# A nanobody interface with an aminomethyltransferase family protein

## The starting design

The starting design is a 120-residue nanobody directed at an aminomethyltransferase family protein from Pseudomonadota, possibly a single domain of it. All structures here are generated by modelling, and all effects on binding are predicted from them rather than measured.

Target: MVARSQYRGTIKRRTVLAHTAQAHAGVEVFHSEDPNQPCGMVVNAAAAPEGGVDCLVQLKLGALDTGSVHVGSPHGPTLAFLPLPYPLPAQTP

Starting nanobody: EVQLVESGGGLVQPGGSLRLSCTTSTSTVRIARAGWYRQAPGKQRELVASILGRGLTSYADSMKGRFTISRDNARNTVFLEMNNLTTEDTAVYYCNADVVISGFLVEEYWGQGTQVTVSS

Here is the predicted structure of the unmutated complex.
């Protein structure tokens, strides 16, 4: 999928905070619009006080604006994204 | 050919408000991440606010409570609503975005900047 160097675009990744029913570190996540390959992975997970799991998820930046993201398979539990813990850094120039 | 087009800057009195807008030049792309930066004369460019999809926002500590970043995906537009402005808010404000080009590939763009001047 990724073009060779000097073609347009790149895959950027971003780690975000999310809540879900079940997850553990290393579980892949899948976007509803590209279900045949993972769009990211759970980096870390901890039991949430109100039930379920809060997790850090690294995923393709382009996957955050539309659709749904699912844990473990394209049909798994969804991620509910939580507020960013920090501002995104400037990338240029 | 994608460009970011900024508008809404201008001259305003202290205590006033402005709403900046940033729109992609074409409707066939979507914004993955956007942010507003500002640069006052003699100072380094600084982040004001950022927004991801799903309304995930973040603010520099000094702007929290006075500034609101938002987006309208149907119009490919990102806004910065600035309230209770002071002379210390005078700067050129820049829109920055990672724009989805194809699939999940993104490309980063900067706008040319819009001047905000707060003066009595």
């Amino acid at each position: 999928m990724v073009a060779r160097s000097q073609y347009r675009g790149t895959i950027k990744r971003r780690t975000v905070l999310a809540h879900t029913a079940q997850a553990h570190a290393g579980v892949e996540v899948f976007h509803s619009e590209d279900p045949n390959q993972p769009c990211g992975m759970v980096v870390n997970a901890a039991a949430a006080p109100e039930g379920g799991v809060d997790c850090l998820v690294q995923l393709k930046l382009g996957a955050l604006d539309t659709g749904s993201v699912h844990v473990g398979s394209p049909h798994g539990p969804t991620l509910a994204f939580l507020p960013l813990p920090y501002p995104l850094p400037a990338q240029t120039p | 050919e994608v460009q970011l087009v900024e508008s809404g800057g201008g001259l305003v009195q202290p205590g006033g408000s402005l709403r900046l807008s940033c729109t992609t030049s074409t409707s066939t792309v979507r914004i993955a991440r956007a942010g507003w930066y500002r640069q006052a004369p003699g100072k380094q460019r600084e982040l004001v606010a950022s927004i991801l999809g799903r309304g995930l926002t973040s603010y520099a500590d000094s702007m929290k409570g006075r500034f609101t970043i938002s987006r309208d995906n149907a119009r490919n537009t990102v806004f910065l609503e600035m309230n209770n402005l002071t002379t210390e808010d005078t700067a050129v404000y820049y829109c920055n975005a990672d724009v989805v080009i194809s699939g999940f590939l993104v490309e980063e763009y900067w706008g040319q900047g819009t001047q905000v001047t707060v003066s009595s």

Numbering runs sequentially along each chain, without an antibody numbering scheme.

CDR3 lies along the target's R8–K12 segment. Its V106 makes a backbone hydrogen bond with target T10, E107 forms a salt bridge with target R8, and D98 and E108 both pair with target K12. CDR1 meets the target's short L61–L64 helix and the adjoining D65. CDR2 reaches the loop after that helix and a nonpolar stretch from target F81 to P87.

Each candidate carries one or more swaps in the nanobody and is compared with the parent, the best design up to that point.

## Charged and aromatic positions in CDR2 and CDR3

The candidate T57L/D98S/F104R is expected to reduce affinity sharply. In the parent, T57 only grazes target L84, D98 pairs with target K12, and F104 rests among target H31, D34, K60, G62 and A63. The candidate cannot be placed reliably. Losing a salt bridge and bringing arginine near target K60 could both hurt, but their effects cannot be separated.

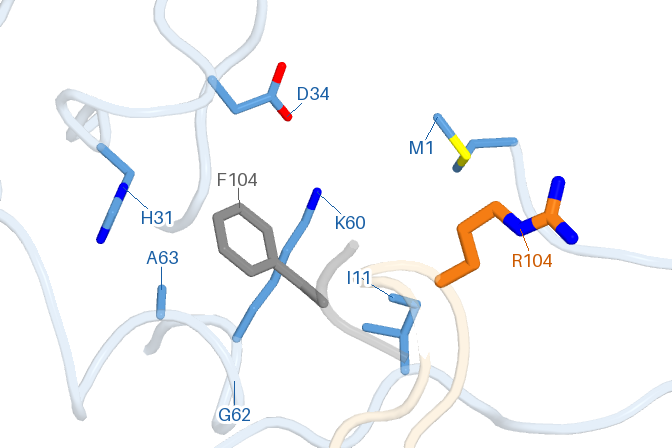
F104R laid onto the parent's pose near target H31, D34 and K60, with the old side chain gray, the new one orange and target residues blue. In every panel, a dashed line is a polar contact in that particular model; the text goes by what most predictions agree on, which may be fewer bonds.

D98A alone also brings a large predicted loss of affinity. Alanine cannot keep the CDR3 aspartate's salt bridge to target K12 and offers less surface to target L61. No dependable pose emerges, suggesting that the nearby E108 cannot make up for the missing acid.

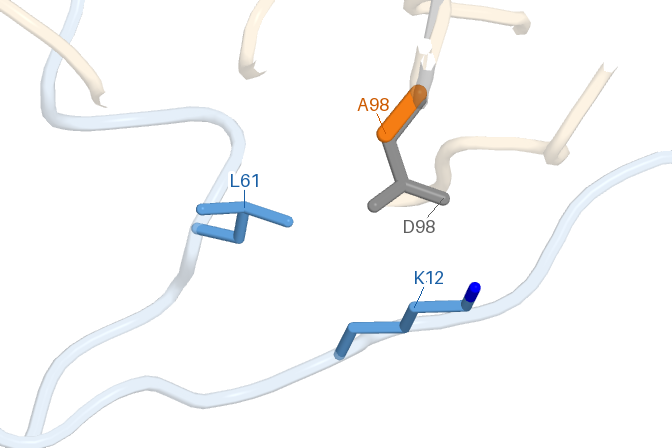
D98A overlaid on the parent's pose, with target K12 and L61.

With R54Y, affinity is expected to fall steeply. This CDR2 arginine hydrogen-bonds to the backbone of target L64, T66 and G67 while leaning against target L64 and F81. Tyrosine has bulk but lacks arginine's multiple hydrogen-bond donors, which may explain why its complex is uncertain.

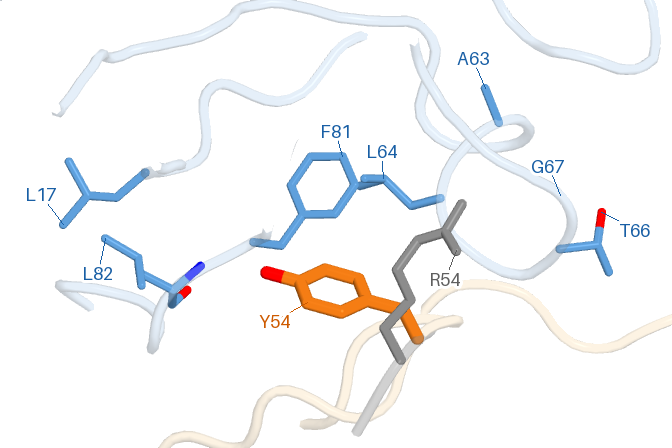
R54Y overlaid on the parent's pose, with target L64, T66, G67 and F81.

Y109E is expected to enhance affinity and becomes the parent. The CDR3 tyrosine's hydrogen bond to target R8 disappears, and the glutamate finds no lasting partner. Elsewhere, nanobody Y37, S50 and L52 gain contacts with target P93, L88 and L64, respectively. The benefit may reflect a small change in seating, since no contact at position 109 accounts for it.

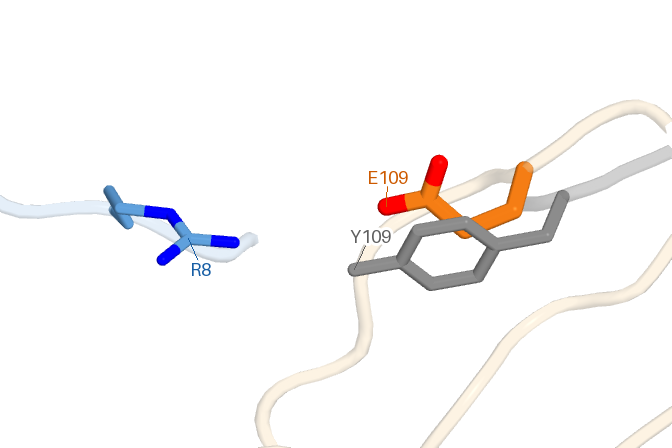
Y109E beside target R8.

## Nonpolar contacts across the loops

A32W/L52D/V106R is expected to reduce affinity greatly. In the parent, A32 in CDR1 touches target L61, L52 in CDR2 touches target L64, and V106 lies against target K12. The swaps put bulk in a small position, an acid beside a leucine and a positive charge beside a lysine. Any of these could underlie the lack of a settled pose.

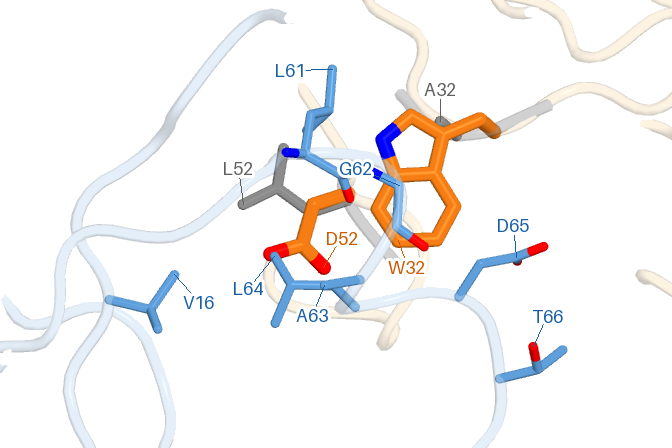
A32W and L52D overlaid on the parent's pose, with target L61, L64 and D65.

For L105D, the prediction is much weaker binding. The CDR3 leucine covers target G9, T10 and I11, next to the backbone pairing made by V106. A short, charged aspartate probably suits this surface poorly, even with target R8 nearby, and the candidate's placement is unresolved.

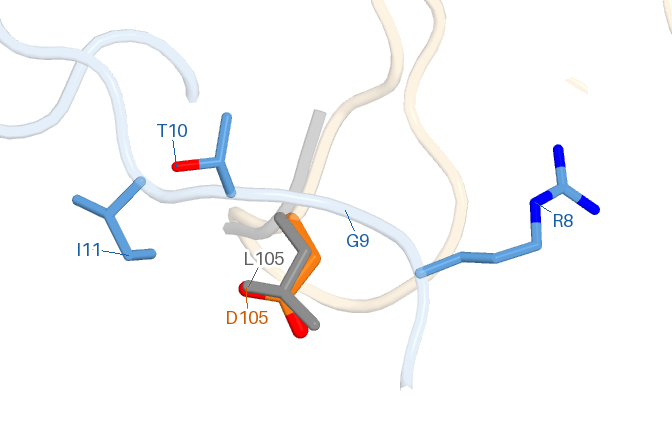
L105D overlaid on the parent's pose, with target R8 through I11.

Combining R54F/L56A/V106S is expected to reduce affinity markedly. Phenylalanine cannot donate R54's side-chain hydrogen bonds, alanine cannot match L56's reach to target V16, F81 and L84, and serine offers target K12 less nonpolar surface than valine. With no trustworthy pose, the loss cannot be assigned to one swap.

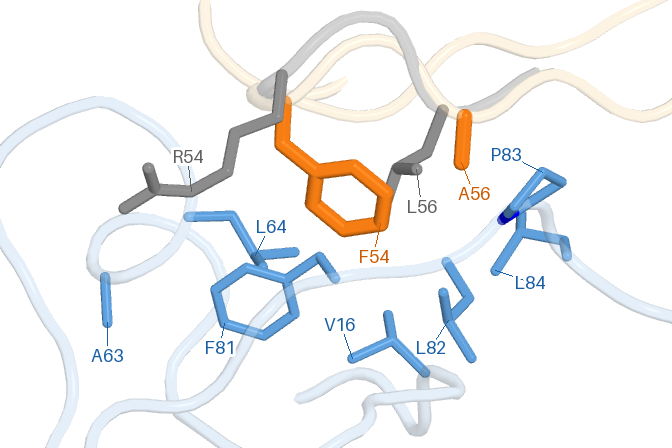
R54F and L56A overlaid on the parent's pose, with target V16, L64, F81 and L84.

L52V/G53W/V106H likewise gives a steep drop in predicted affinity. It shortens the side chain facing target L64, puts tryptophan where a CDR2 glycine skims target L64 and D65, and sets a polar ring near target K12. Crowding is plausible, but the complex is too uncertain to show it.

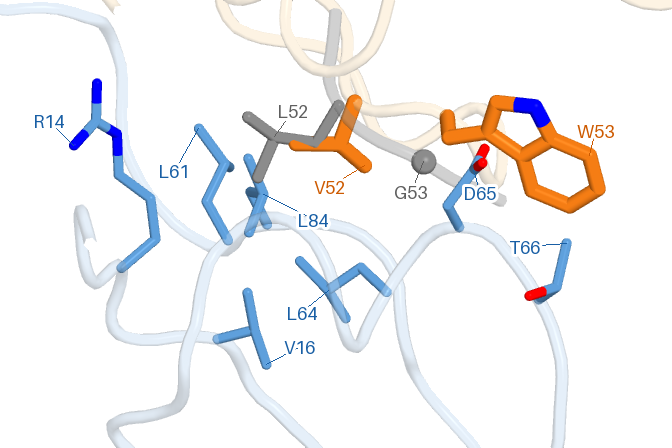
L52V and G53W overlaid on the parent's pose, with target L61, L64 and D65.

## The arginines of CDR1 and CDR2

R30N/L52V/E107Q is expected to reduce affinity substantially. The parent's R30 pairs with target D65 and its E107 with target R8. Neutral amides can form neither salt bridge, and valine again shortens the reach toward target L64. The candidate has no well-defined pose, and the swaps' shares in that are unknown.

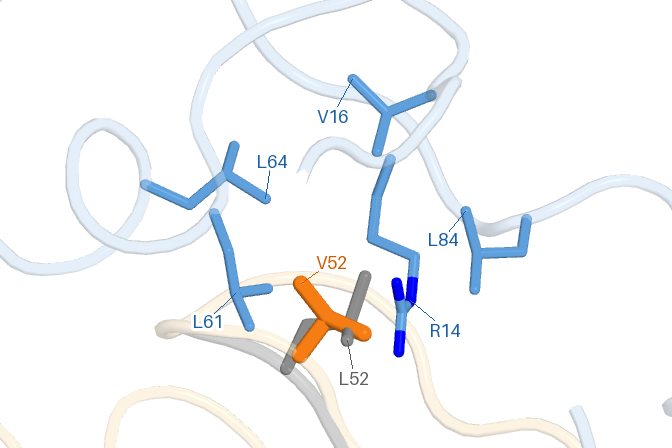
L52V overlaid on the parent's pose, with target R14, L61 and L64.

R54Y, now on the Y109E parent, is again expected to weaken binding severely. The arginine holds the same three target backbone positions as before, and the tyrosine version again cannot be positioned reliably. The repetition supports a role for those hydrogen bonds.

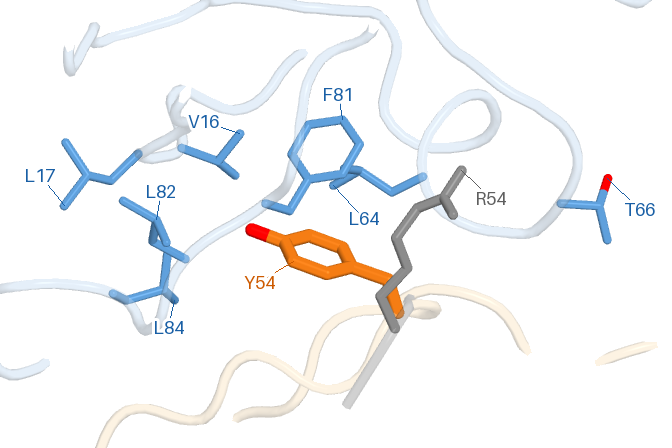
R54Y overlaid on the Y109E parent's pose, with target L64, T66 and F81.

A large reduction in affinity is predicted for R30V. Valine is too short and nonpolar to replace the salt bridge to target D65, and no credible pose results. As a lone swap, it points to R30 as an anchor in CDR1.

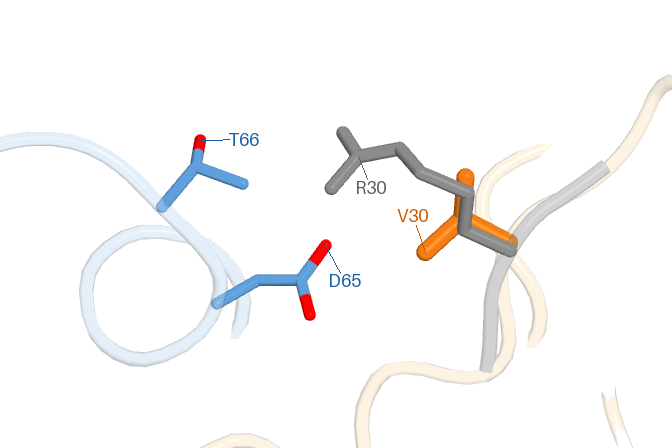
R30V overlaid on the parent's pose, with target D65 and T66.

## The CDR2 face

L52M/S58Y/E109Y is expected to enhance affinity, and it replaces the parent. Where leucine met only target L64, the longer, flexible M52 reaches target R14, L61 and L64. Y58 trades serine's contact with target L88 for target P87 and P93, and aromatic rings often sit well against proline. The restored Y109 makes no persistent contact, while nanobody Y37 loses target P93, and L47 and S50 lose target L88. Broader CDR2 packing is a plausible explanation, though no swap is isolated.

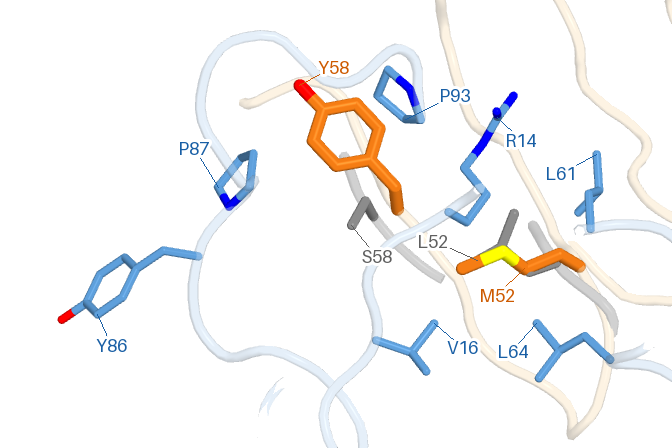
L52M and S58Y with target R14, L61, L64, P87 and P93.

R54L is expected to reduce affinity considerably. Leucine keeps the contacts with target L64 and F81 and makes a main-chain hydrogen bond to that L64, but the bonds to target T66 and G67 vanish. Nanobody R30 also loses its hydrogen bond to target G62 and its contact with target T66. Taken with R54Y, this suggests that packing alone cannot replace the arginine.

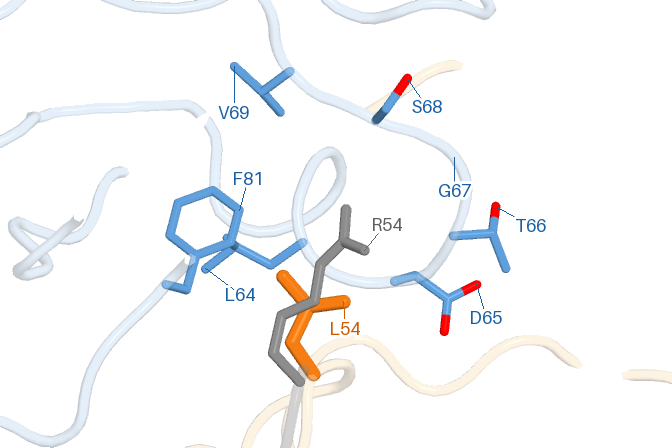
R54L with target L64, T66, G67 and F81.

Predicted affinity rises with G55S, which is carried forward. Neither glycine nor serine touches the target consistently. The neighboring R54 shifts its packing from target L64 to D65 and T66, giving up its hydrogen bond to that L64. Nanobody L56 gains target F81, and L47 loses target P93. Serine may act indirectly by restricting the shape of the CDR2 turn.

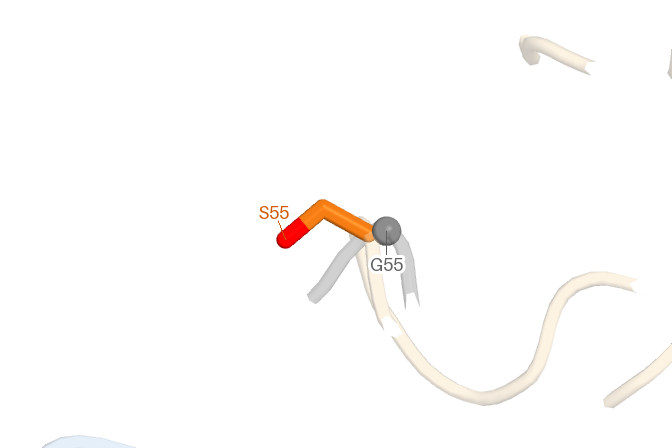
G55S, with no target residue close enough to be drawn.

## The CDR3 backbone pairing and the other loops

V106H is expected to reduce affinity strongly. Histidine keeps the backbone bond to target T10 but leaves target K12, instead touching target L61 and hydrogen-bonding to the backbone of target G62. Nanobody R33 and Y58 gain target L88 and Y86, respectively, while framework R75 loses its salt bridge to target D65. The new contacts apparently do not compensate for those lost.

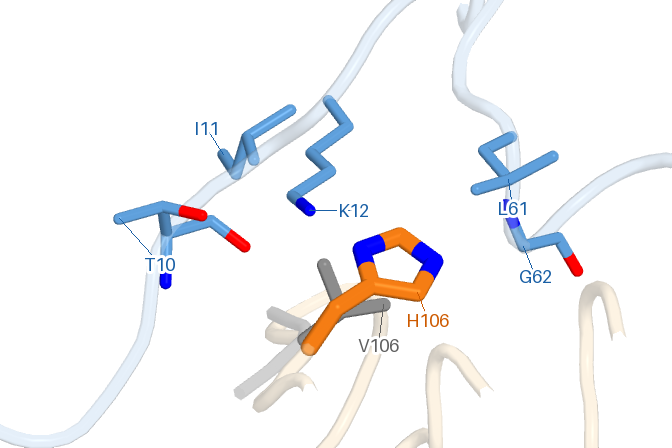
V106H with target T10, K12, L61 and G62.

With R30K/I31L/L56E, modelled affinity falls far below the parent's. Lysine keeps R30's charge but may not reproduce its bonds to both target G62 and D65. I31 only brushes target D65, whereas L56E puts an acid against the nonpolar target F81 and L82. The pose is indeterminate, and no single swap can be blamed.

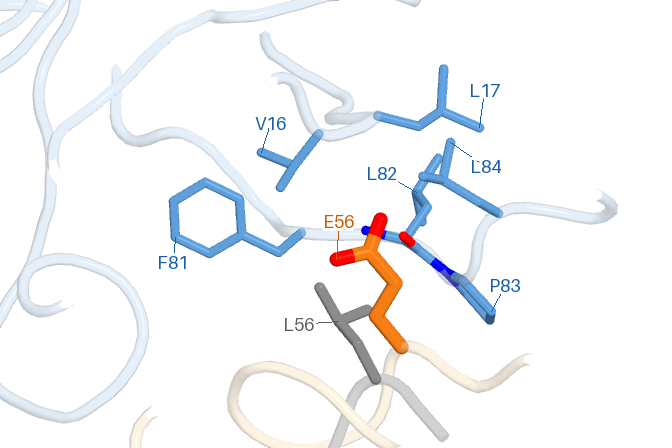
L56E overlaid on the parent's pose, with target F81, L82 and L84.

## What this target wants

The best design is the G55S candidate, which differs from the start by L52M/G55S/S58Y. Its modelled interface is well defined, and it is expected to bind much more tightly than the start.

Best design: EVQLVESGGGLVQPGGSLRLSCTTSTSTVRIARAGWYRQAPGKQRELVASIMGRSLTYYADSMKGRFTISRDNARNTVFLEMNNLTTEDTAVYYCNADVVISGFLVEEYWGQGTQVTVSS

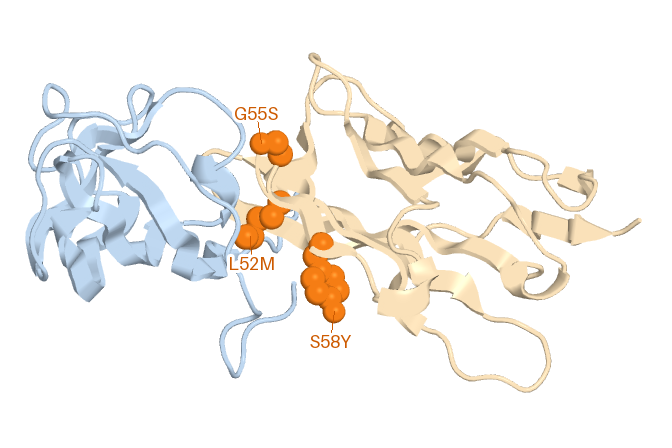
The whole complex, with the target pale blue, the nanobody pale orange and the side chains that differ from the start as orange spheres.

The predictions favor a binder that brings acids to the target's R8–K12 segment and arginines to its D65–G67 loop. Single swaps support aspartate at nanobody position 98 for target K12, arginine at 30 for target D65, and arginine at 54 for the loop's backbone. E107, E108 and R75 add salt bridges that are not tested individually.

Around these, the predictions favor nonpolar side chains, most clearly leucine at 105 over target G9–I11 and compact valine at 106. Methionine at 52, leucine at 56, tyrosine at 58 and phenylalanine at 104 fill out the interface, though the evidence for them comes from combined swaps. Serine at 55 is preferred to glycine despite making no steady contact.

The changes to avoid, on these predictions, are removing the charges at 30 or 98, putting an aromatic or aliphatic side chain at 54, and introducing an acid at 105 or histidine at 106.